Researcher: Which surface of the target does this nanobody cover?

Modeller: A patch of helices, with neighbouring loops and strands, on a CinA C-terminal domain-containing protein from Pseudomonadota. All the structures and binding effects we discuss are computed predictions rather than measurements.

Researcher: I number each chain sequentially, without an antibody numbering scheme.

The target is: MERYSDAHLQSLTQALANAMTSGQNMLVTAESCTGGWLAKCCTDRAGSSAWFLYGIVSYSNHAKQRFLNVSPRTLSTFGAVSEQTAAEMAAGALAEPEATISVAITGIAGPTGGSPEKPVGMVCFAWADRTGTVTTATHHFAGNRDEVRRAAVATAIEGLLKTGNMTTGH

The starting nanobody is: QLQLVESGGGLVQAGGSMRLSCAASGFTPGTFLGWHRQAPGKQRELVAKIILGFTSYDDSVKGRFTISRDNTKNTVYLQMNSLKVEDTAVYYCAAQVRRGLLLETYWGQGTQVTVSS

The two are predicted to dock like this:
């Protein structure tokens, strides 16, 4: 998809770097289906250590529990691909004292792994900050595995840009 | 010094209410705080947890128990309503702190809650 080209992701990441720096934010990421791609986008830029702290790739339920404190009950009740799981992943990433904002991505990139209730291309997101705000979203992306993962990375960055704006002026 | 001190336990009649408190000295605001319980002869189980306003509950207590946090006092609370005899247990405050990629768990000494019929 031309919309989520490497150049487009680089442009989004530039905007992210500017927003995180101006807001004095330290970003942590929690990824599943994107496999570390969001963190790679962040670290592709020189000087990213000023605003990016680390990413956790939690590709199994065990990893989500162990590294991000996702409840076994949440995983059994809602599944690994759910807004509830994404919210716990984002909250778990903020357990780091220096982190000020987090984003979580969990979804079904395909070509297999979907169901009628959770089809291929379904990706759940959460954005959390140190003030206690947590927002979530679910998107259904078209395309192959690569395209779904690219769309998920872009959506995560766009949400971080929007989340920063939502704390201003309220 | 990292320290968890529970209070508020005791004897209560079924259907009653009780509030547990846990003072979480030395922990940062981003720390997971929670309550676990252990009934006689059973394994310790998660009851409720909170981080930065996000809460999660065991199904057996949903709608009856509420976890909350006072960030200014670094204290976490468990409000327990509509108590049942099966809620009888030692209740433990827990904190999970990130050390590198792993979460380390710190435990309080526990407080007994006994629900009489």
């Amino acid at each position: 998809m031309e919309r989520y080209s490497d150049a487009h992701l680089q442009s989004l990441t530039q905007a992210l770097a500017n927003a995180m720096t101006s807001g004095q934010n330290m970003l942590v990421t929690a990824e599943s289906c994107t496999g570390g791609w969001l963190a790679k986008c962040c670290t592709d830029r020189a000087g990213s250590s000023a605003w990016f702290l680390y990413g956790i790739v939690s590709y199994s339920n065990h990893a989500k529990q162990r590294f991000l404190n996702v409840s076994p009950r949440t995983l059994s009740t809602f599944g690994a691909v759910s807004e509830q799981t994404a919210a716990e992943m984002a909250a778990g990433a903020l357990a780091e004292p220096e982190a000020t904002i987090s984003v979580a991505i969990t979804g079904i990139a395909g070509p297999t792994g979907g169901s009628p209730e959770k089809p291929v291309g379904m990706v759940c997101f959460a954005w959390a900050d140190r003030t206690g705000t947590v927002t979530t979203a679910t998107h259904h992306f078209a395309g192959n595995r690569d395209e779904v993962r690219r769309a998920a990375v872009a959506t995560a960055i766009e949400g971080l840009l929007k989340t920063g704006n939502m704390t201003t002026g309220h | 010094q990292l320290q968890l001190v529970e209070s508020g336990g005791g004897l209560v009649q079924a259907g009653g209410s009780m509030r547990l408190s846990c003072a979480a000295s030395g922990f940062t605001p981003g720390t997971f705080l929670g309550w676990h319980r252990q009934a006689p002869g059973k394994q310790r189980e998660l009851v409720a947890k909170i981080i930065l306003g996000f809460t999660s509950y065991d199904d057996s207590v949903k709608g009856r128990f509420t976890i909350s946090r006072d960030n200014t006092k670094n204290t976490v609370y468990l409000q327990m309503n509509s108590l049942k005899v099966e809620d009888t247990a030692v209740y433990y405050c827990a904190a999970q702190v990130r050390r590198g990629l792993l979460l380390e768990t710190y435990w309080g000494q526990g407080t007994q809650v006994t629900v009489s019929s």

What does Phe32Leu in CDR1 do?

Modeller: It is predicted to diminish binding, so the start remains the current lead. The binder's Phe32 rests against target Asn69, Ala91, Gly92 and Ala95. Leucine may fit that shallow surface less well, but the variant has no reliable pose to inspect.

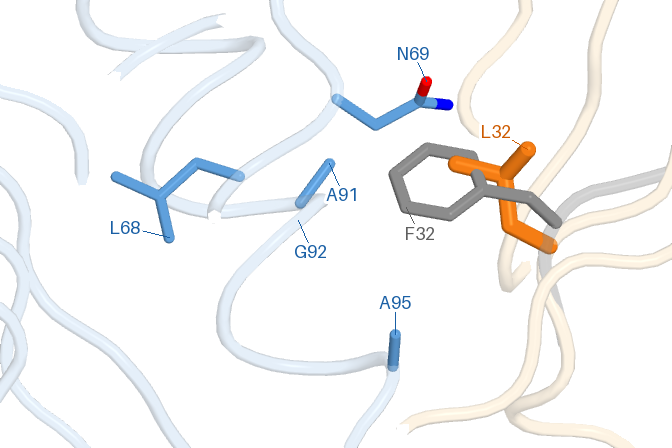
Phe32Leu, with the old side chain gray, the new one orange and target residues, including Asn69 and Ala95, blue. Only one of the repeated predictions is pictured each time, with dashes for its possible hydrogen bonds; the text follows the consensus of the predictions, so the two can differ.

Researcher: And Leu52Tyr in CDR2?

Modeller: That is predicted to boost binding greatly, and it becomes the current lead. Both side chains lie against target Leu94 and Arg130. Tyrosine plausibly suits this mixed pair, offering a broad ring to the leucine and a polar hydroxyl near the arginine.

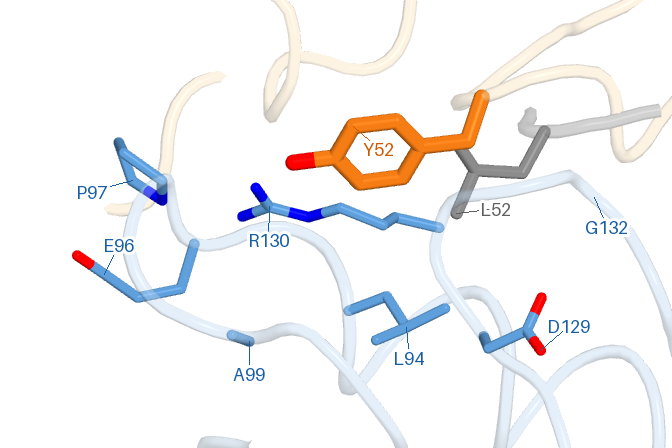
Leu52Tyr beside target Leu94 and Arg130.

Researcher: What about Lys49Thr, also in CDR2?

Modeller: The prediction is sharply diminished binding, so lysine stays. It hydrogen-bonds to target Ser71 and the Asn69 backbone, and forms a salt bridge with Glu88. Short, neutral threonine probably cannot replace those links, though the variant's placement is uncertain.

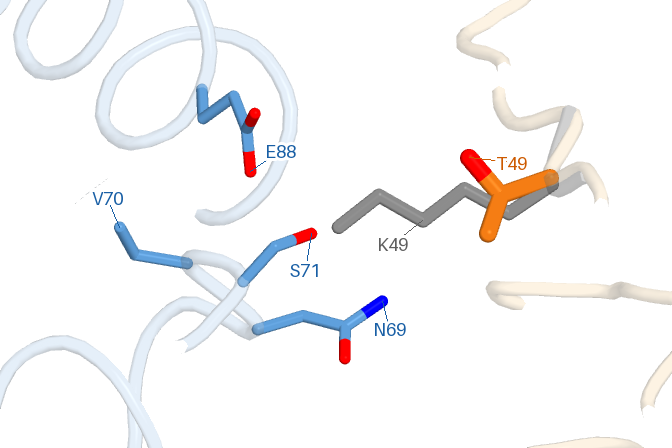
Lys49Thr overlaid on the earlier pose, near target Asn69, Ser71 and Glu88.

Researcher: How does Gly53Tyr fare in that loop?

Modeller: It is predicted to diminish binding and is dropped. Glycine only grazes target Gly132, whereas tyrosine meets both Thr131 and Gly132. Meanwhile, binder Thr28 loses its packing against target Pro97. The loop may need glycine's backbone freedom more than extra contact.

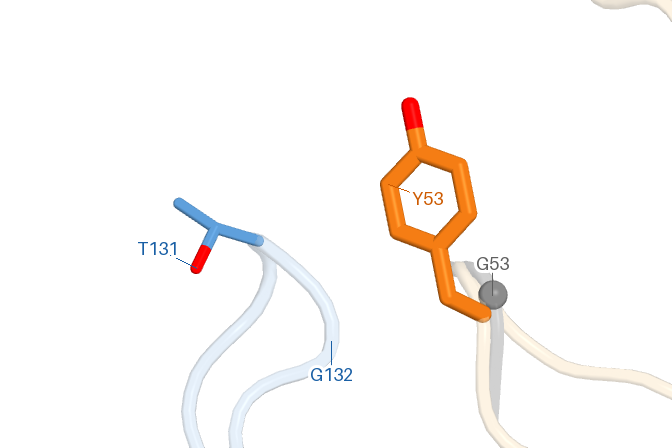
Gly53Tyr beside target Thr131 and Gly132.

Researcher: And Gln96Lys in CDR3?

Modeller: A predicted boost in binding makes this the current lead. Glutamine's hydrogen bond to target Asn69 gives way to lysine packing against the same residue, and binder Thr28 eases away from target Pro97. These contacts do not explain the gain.

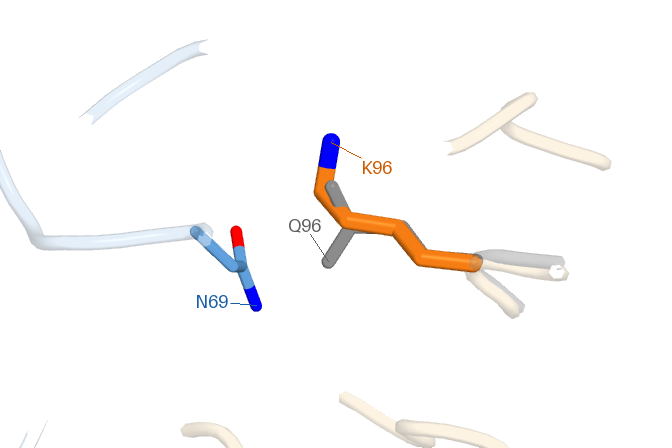
Gln96Lys beside target Asn69.

Researcher: What happens with Thr28Asp in CDR1 together with Tyr52Asp?

Modeller: The pair is predicted to diminish binding severely and is discarded, with no dependable pose. In the current lead, Thr28 just brushes target Pro97, while Tyr52 packs against target Leu94 and Arg130, hydrogen-bonds to Arg130 and shares a backbone hydrogen bond with Gly132. Losing that ring is a plausible cost, but either aspartate could contribute.

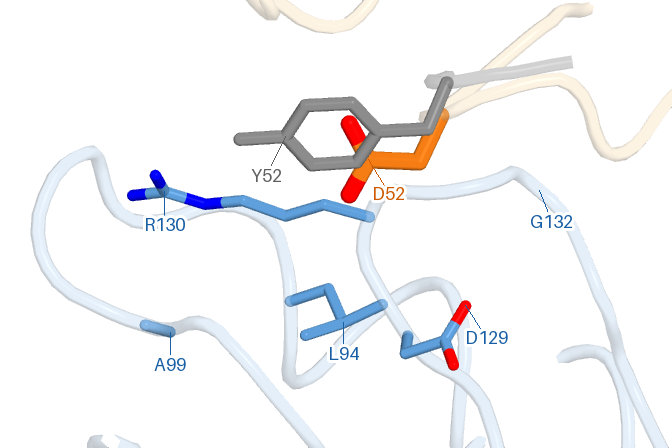
Tyr52Asp overlaid on the earlier pose, near target Leu94, Arg130 and Gly132.

Researcher: And Pro29Phe in CDR1 with Tyr52Leu?

Modeller: Predicted binding is greatly diminished, so neither is kept. Binder position 29 makes no lasting target contact with either side chain. Leu52 meets target Ala91, Leu94 and Gly132, but not Arg130. The nanobody shifts: its Thr31 gains contacts, but its Lys49 loses the bonds to target Asn69 and Glu88, and its Ile51 leaves target Ala95. Replacing proline might reshape CDR1, although that effect is not isolated.

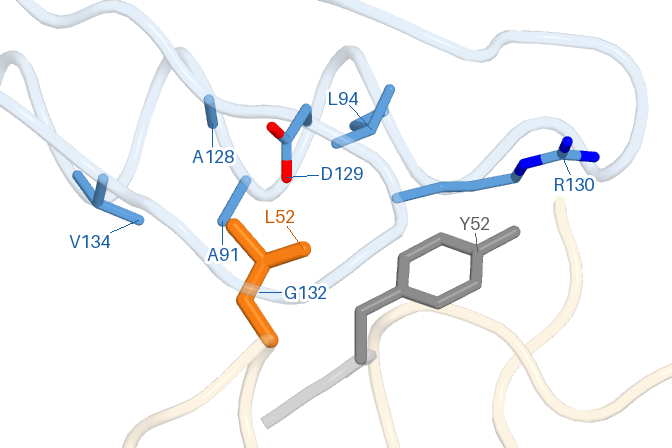
Tyr52Leu among target Ala91, Leu94, Arg130 and Gly132.

Researcher: Suppose Tyr52Leu comes with Leu102Gly in CDR3?

Modeller: Together they are predicted to diminish binding, and the current lead stands. Leu52 still touches target Leu94 and Arg130 but lacks the hydrogen bonds to Arg130 and Gly132. Gly102 hardly reaches target Arg66 and Phe67, which leucine covers. Either loss could matter, even though binder Ile51 gains contact with target Ala91.

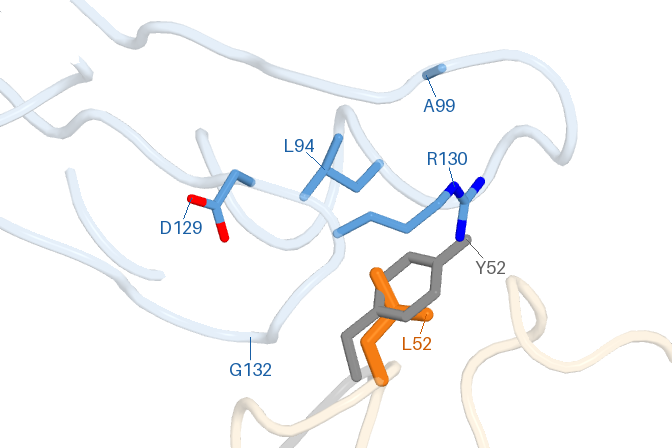
Tyr52Leu near target Leu94, Arg130 and Gly132.

Researcher: What does Phe54Tyr do in CDR2?

Modeller: Predicted binding is essentially unchanged, so phenylalanine stays. The ring keeps target Ala91 and Val134 while trading Ala87 and Glu88 for Gly132. Binder Leu103 gains contact with target Phe67, and binder Tyr52 loses its backbone bond to Gly132. These exchanges may cancel out.

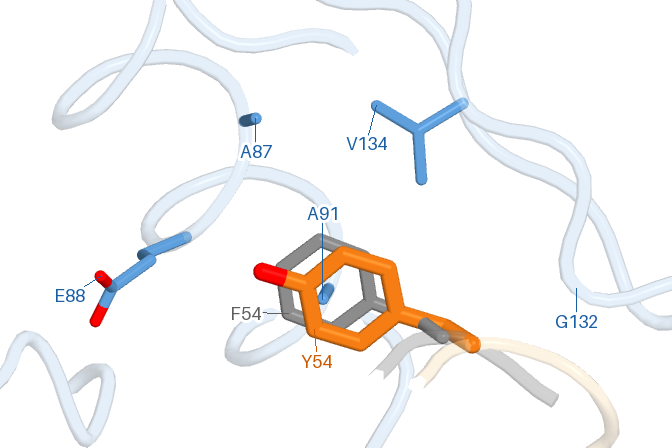
Phe54Tyr among target Ala87, Glu88, Ala91, Gly132 and Val134.

Researcher: And Leu103Gly in CDR3?

Modeller: It is predicted to diminish binding steeply and is rejected. Leucine sits against target Leu68 and Asn69, while glycine holds no stable contact. Binder Arg98 also loses hydrogen bonds to target Tyr54 and Ala95, as does binder Tyr52 to target Gly132. A bulky side chain here may brace the wider interface.

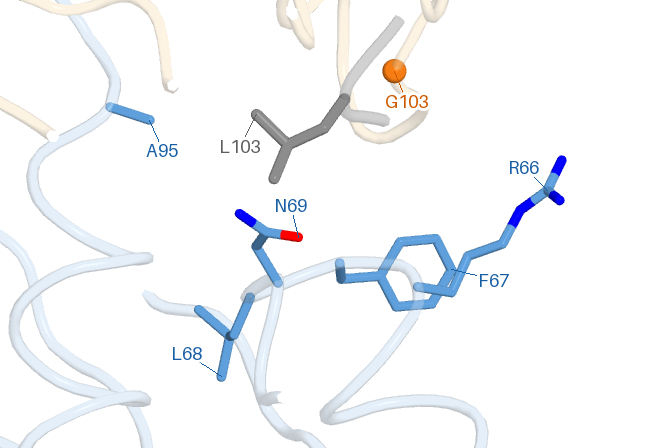
Leu103Gly near target Phe67, Leu68 and Asn69.

Researcher: How about Phe54Trp with Leu102Ala?

Modeller: This variant is predicted to boost binding, and both substitutions join the current lead. The larger ring keeps target Ala87, Glu88, Ala91 and Val134 and adds Gly132, while Ala102 still reaches Arg66 and Phe67. Binder Leu103 gains a backbone hydrogen bond with target Arg66 and contact with Phe67, and binder Ile51 meets target Leu94, though Tyr52 gives up its backbone bond. The fit may be closer overall, but neither substitution can take the credit alone.

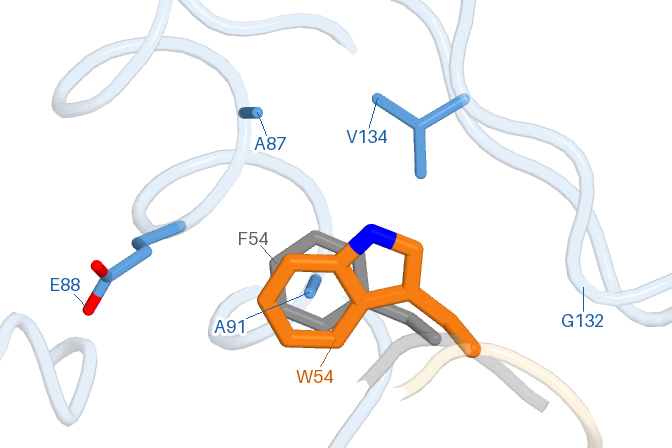
Phe54Trp among target Ala87, Glu88, Ala91, Gly132 and Val134.

Researcher: What does Tyr52Leu do by itself here?

Modeller: It diminishes predicted binding, so tyrosine is retained. Leucine preserves the packing with target Leu94 and Arg130, but its side chain cannot hydrogen-bond to the arginine. That suggests tyrosine supplies more than a hydrophobic surface.

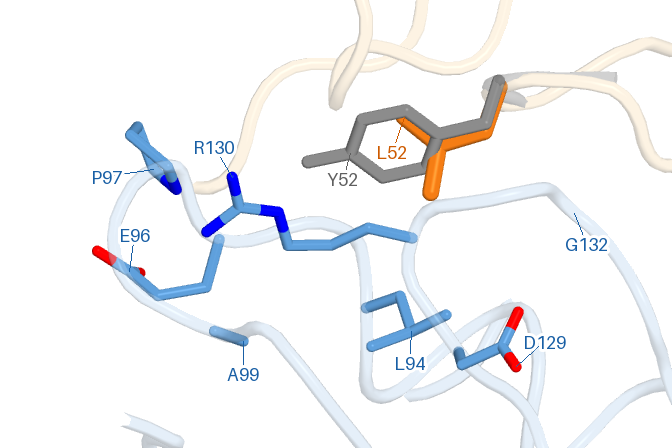
Tyr52Leu beside target Leu94 and Arg130.

Researcher: And Leu103Phe?

Modeller: Binding is predicted to stay about level, and leucine remains. Phenylalanine keeps target Phe67, Leu68 and Asn69 and adds Ala95, but loses the backbone bond with Arg66. Either large hydrophobic residue seems able to fill this space.

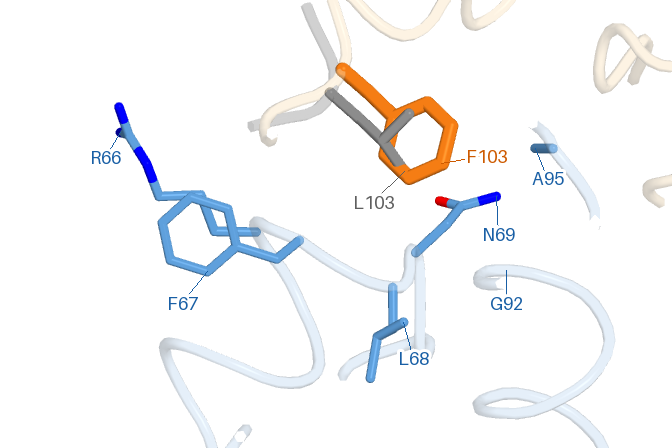
Leu103Phe near target Arg66, Phe67, Leu68, Asn69 and Ala95.

Researcher: What about Phe32Ile?

Modeller: Little change in binding is predicted, so the current lead holds. Isoleucine retains target Asn69 and Ala95 but not Ala91 or Gly92, and binder Leu103 parts from target Phe67. A ring is apparently dispensable here. The contacts do not explain why leucine fares worse, and that substitution sits in a different background.

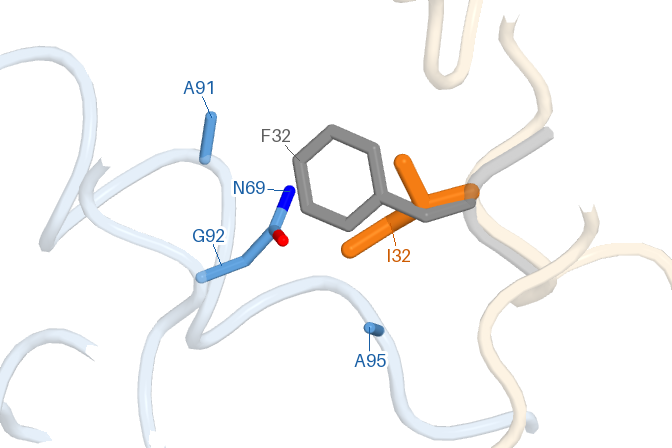
Phe32Ile beside target Asn69, Ala91, Gly92 and Ala95.

Researcher: And Tyr52Gln combined with Arg98Trp in CDR3?

Modeller: They are predicted to diminish binding heavily, and neither is adopted. The variant cannot be placed reliably. It removes both the ring facing target Leu94 and Arg130 and an arginine that hydrogen-bonds to target Tyr54 and the backbones of Phe67, Gly92 and Ala95. Both losses may count.

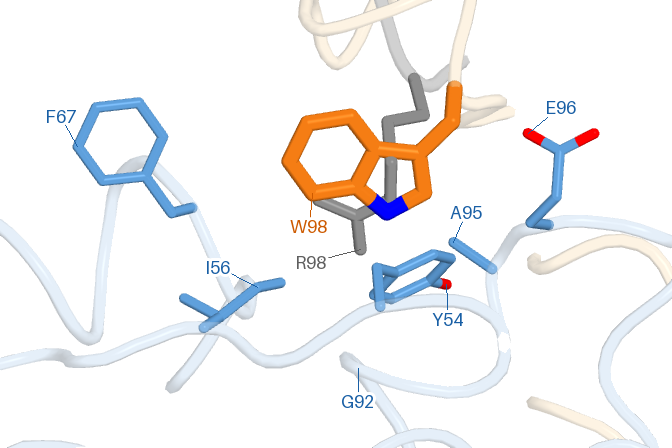
Arg98Trp overlaid on the earlier pose, near target Tyr54, Phe67, Gly92 and Ala95.

Researcher: What does Arg98Trp do alone?

Modeller: On its own it is predicted to diminish binding greatly, so arginine stays. Again no trustworthy pose emerges. Arginine can donate hydrogen bonds in several directions, and rigid tryptophan probably cannot satisfy the same cluster of target oxygens.

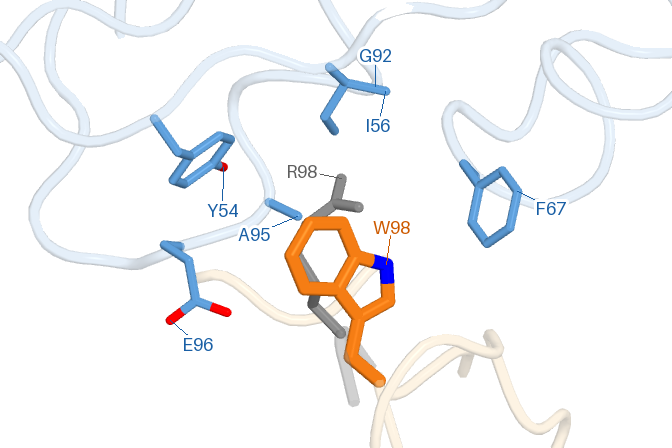
Arg98Trp superimposed on the earlier pose, beside target Tyr54, Phe67, Gly92 and Ala95.

Researcher: Which design comes out best overall?

Modeller: The one carrying Leu52Tyr, Phe54Trp, Gln96Lys and Leu102Ala. Together they are predicted to boost binding greatly over the start, with a confidently modelled interface.

Its sequence is: QLQLVESGGGLVQAGGSMRLSCAASGFTPGTFLGWHRQAPGKQRELVAKIIYGWTSYDDSVKGRFTISRDNTKNTVYLQMNSLKVEDTAVYYCAAKVRRGLALETYWGQGTQVTVSS

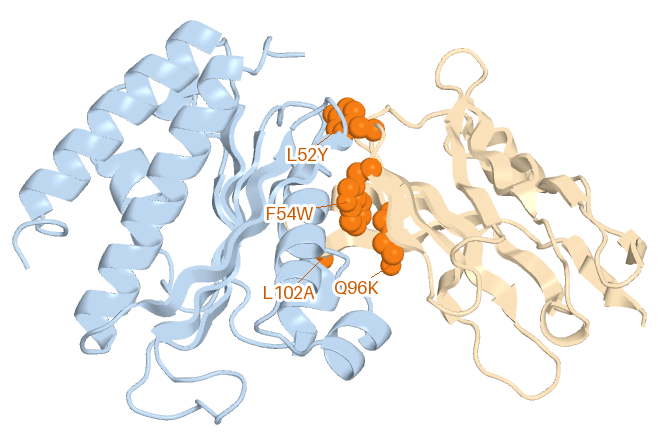
The whole final complex, with the target pale blue, the binder pale orange and side chains that differ from the start as orange spheres.

Researcher: So what does this target want from a binder?

Modeller: The predictions favor long, positively charged anchors: binder Lys49 at target Glu88 and Asn69, and binder Arg98 at target Tyr54 and nearby backbone oxygens. They also favor tyrosine at binder position 52, against target Leu94 and Arg130, and a large hydrophobic residue at 103, over target Leu68 and Asn69.

Elsewhere on the binder, lysine is preferred to glutamine at 96, position 32 accepts phenylalanine or isoleucine, and 54 accommodates different aromatic rings, with tryptophan's gain seen only alongside Ala102. The predictions argue against replacing the anchors or Tyr52, stripping position 103 to glycine, and placing tyrosine at 53 or leucine at 32.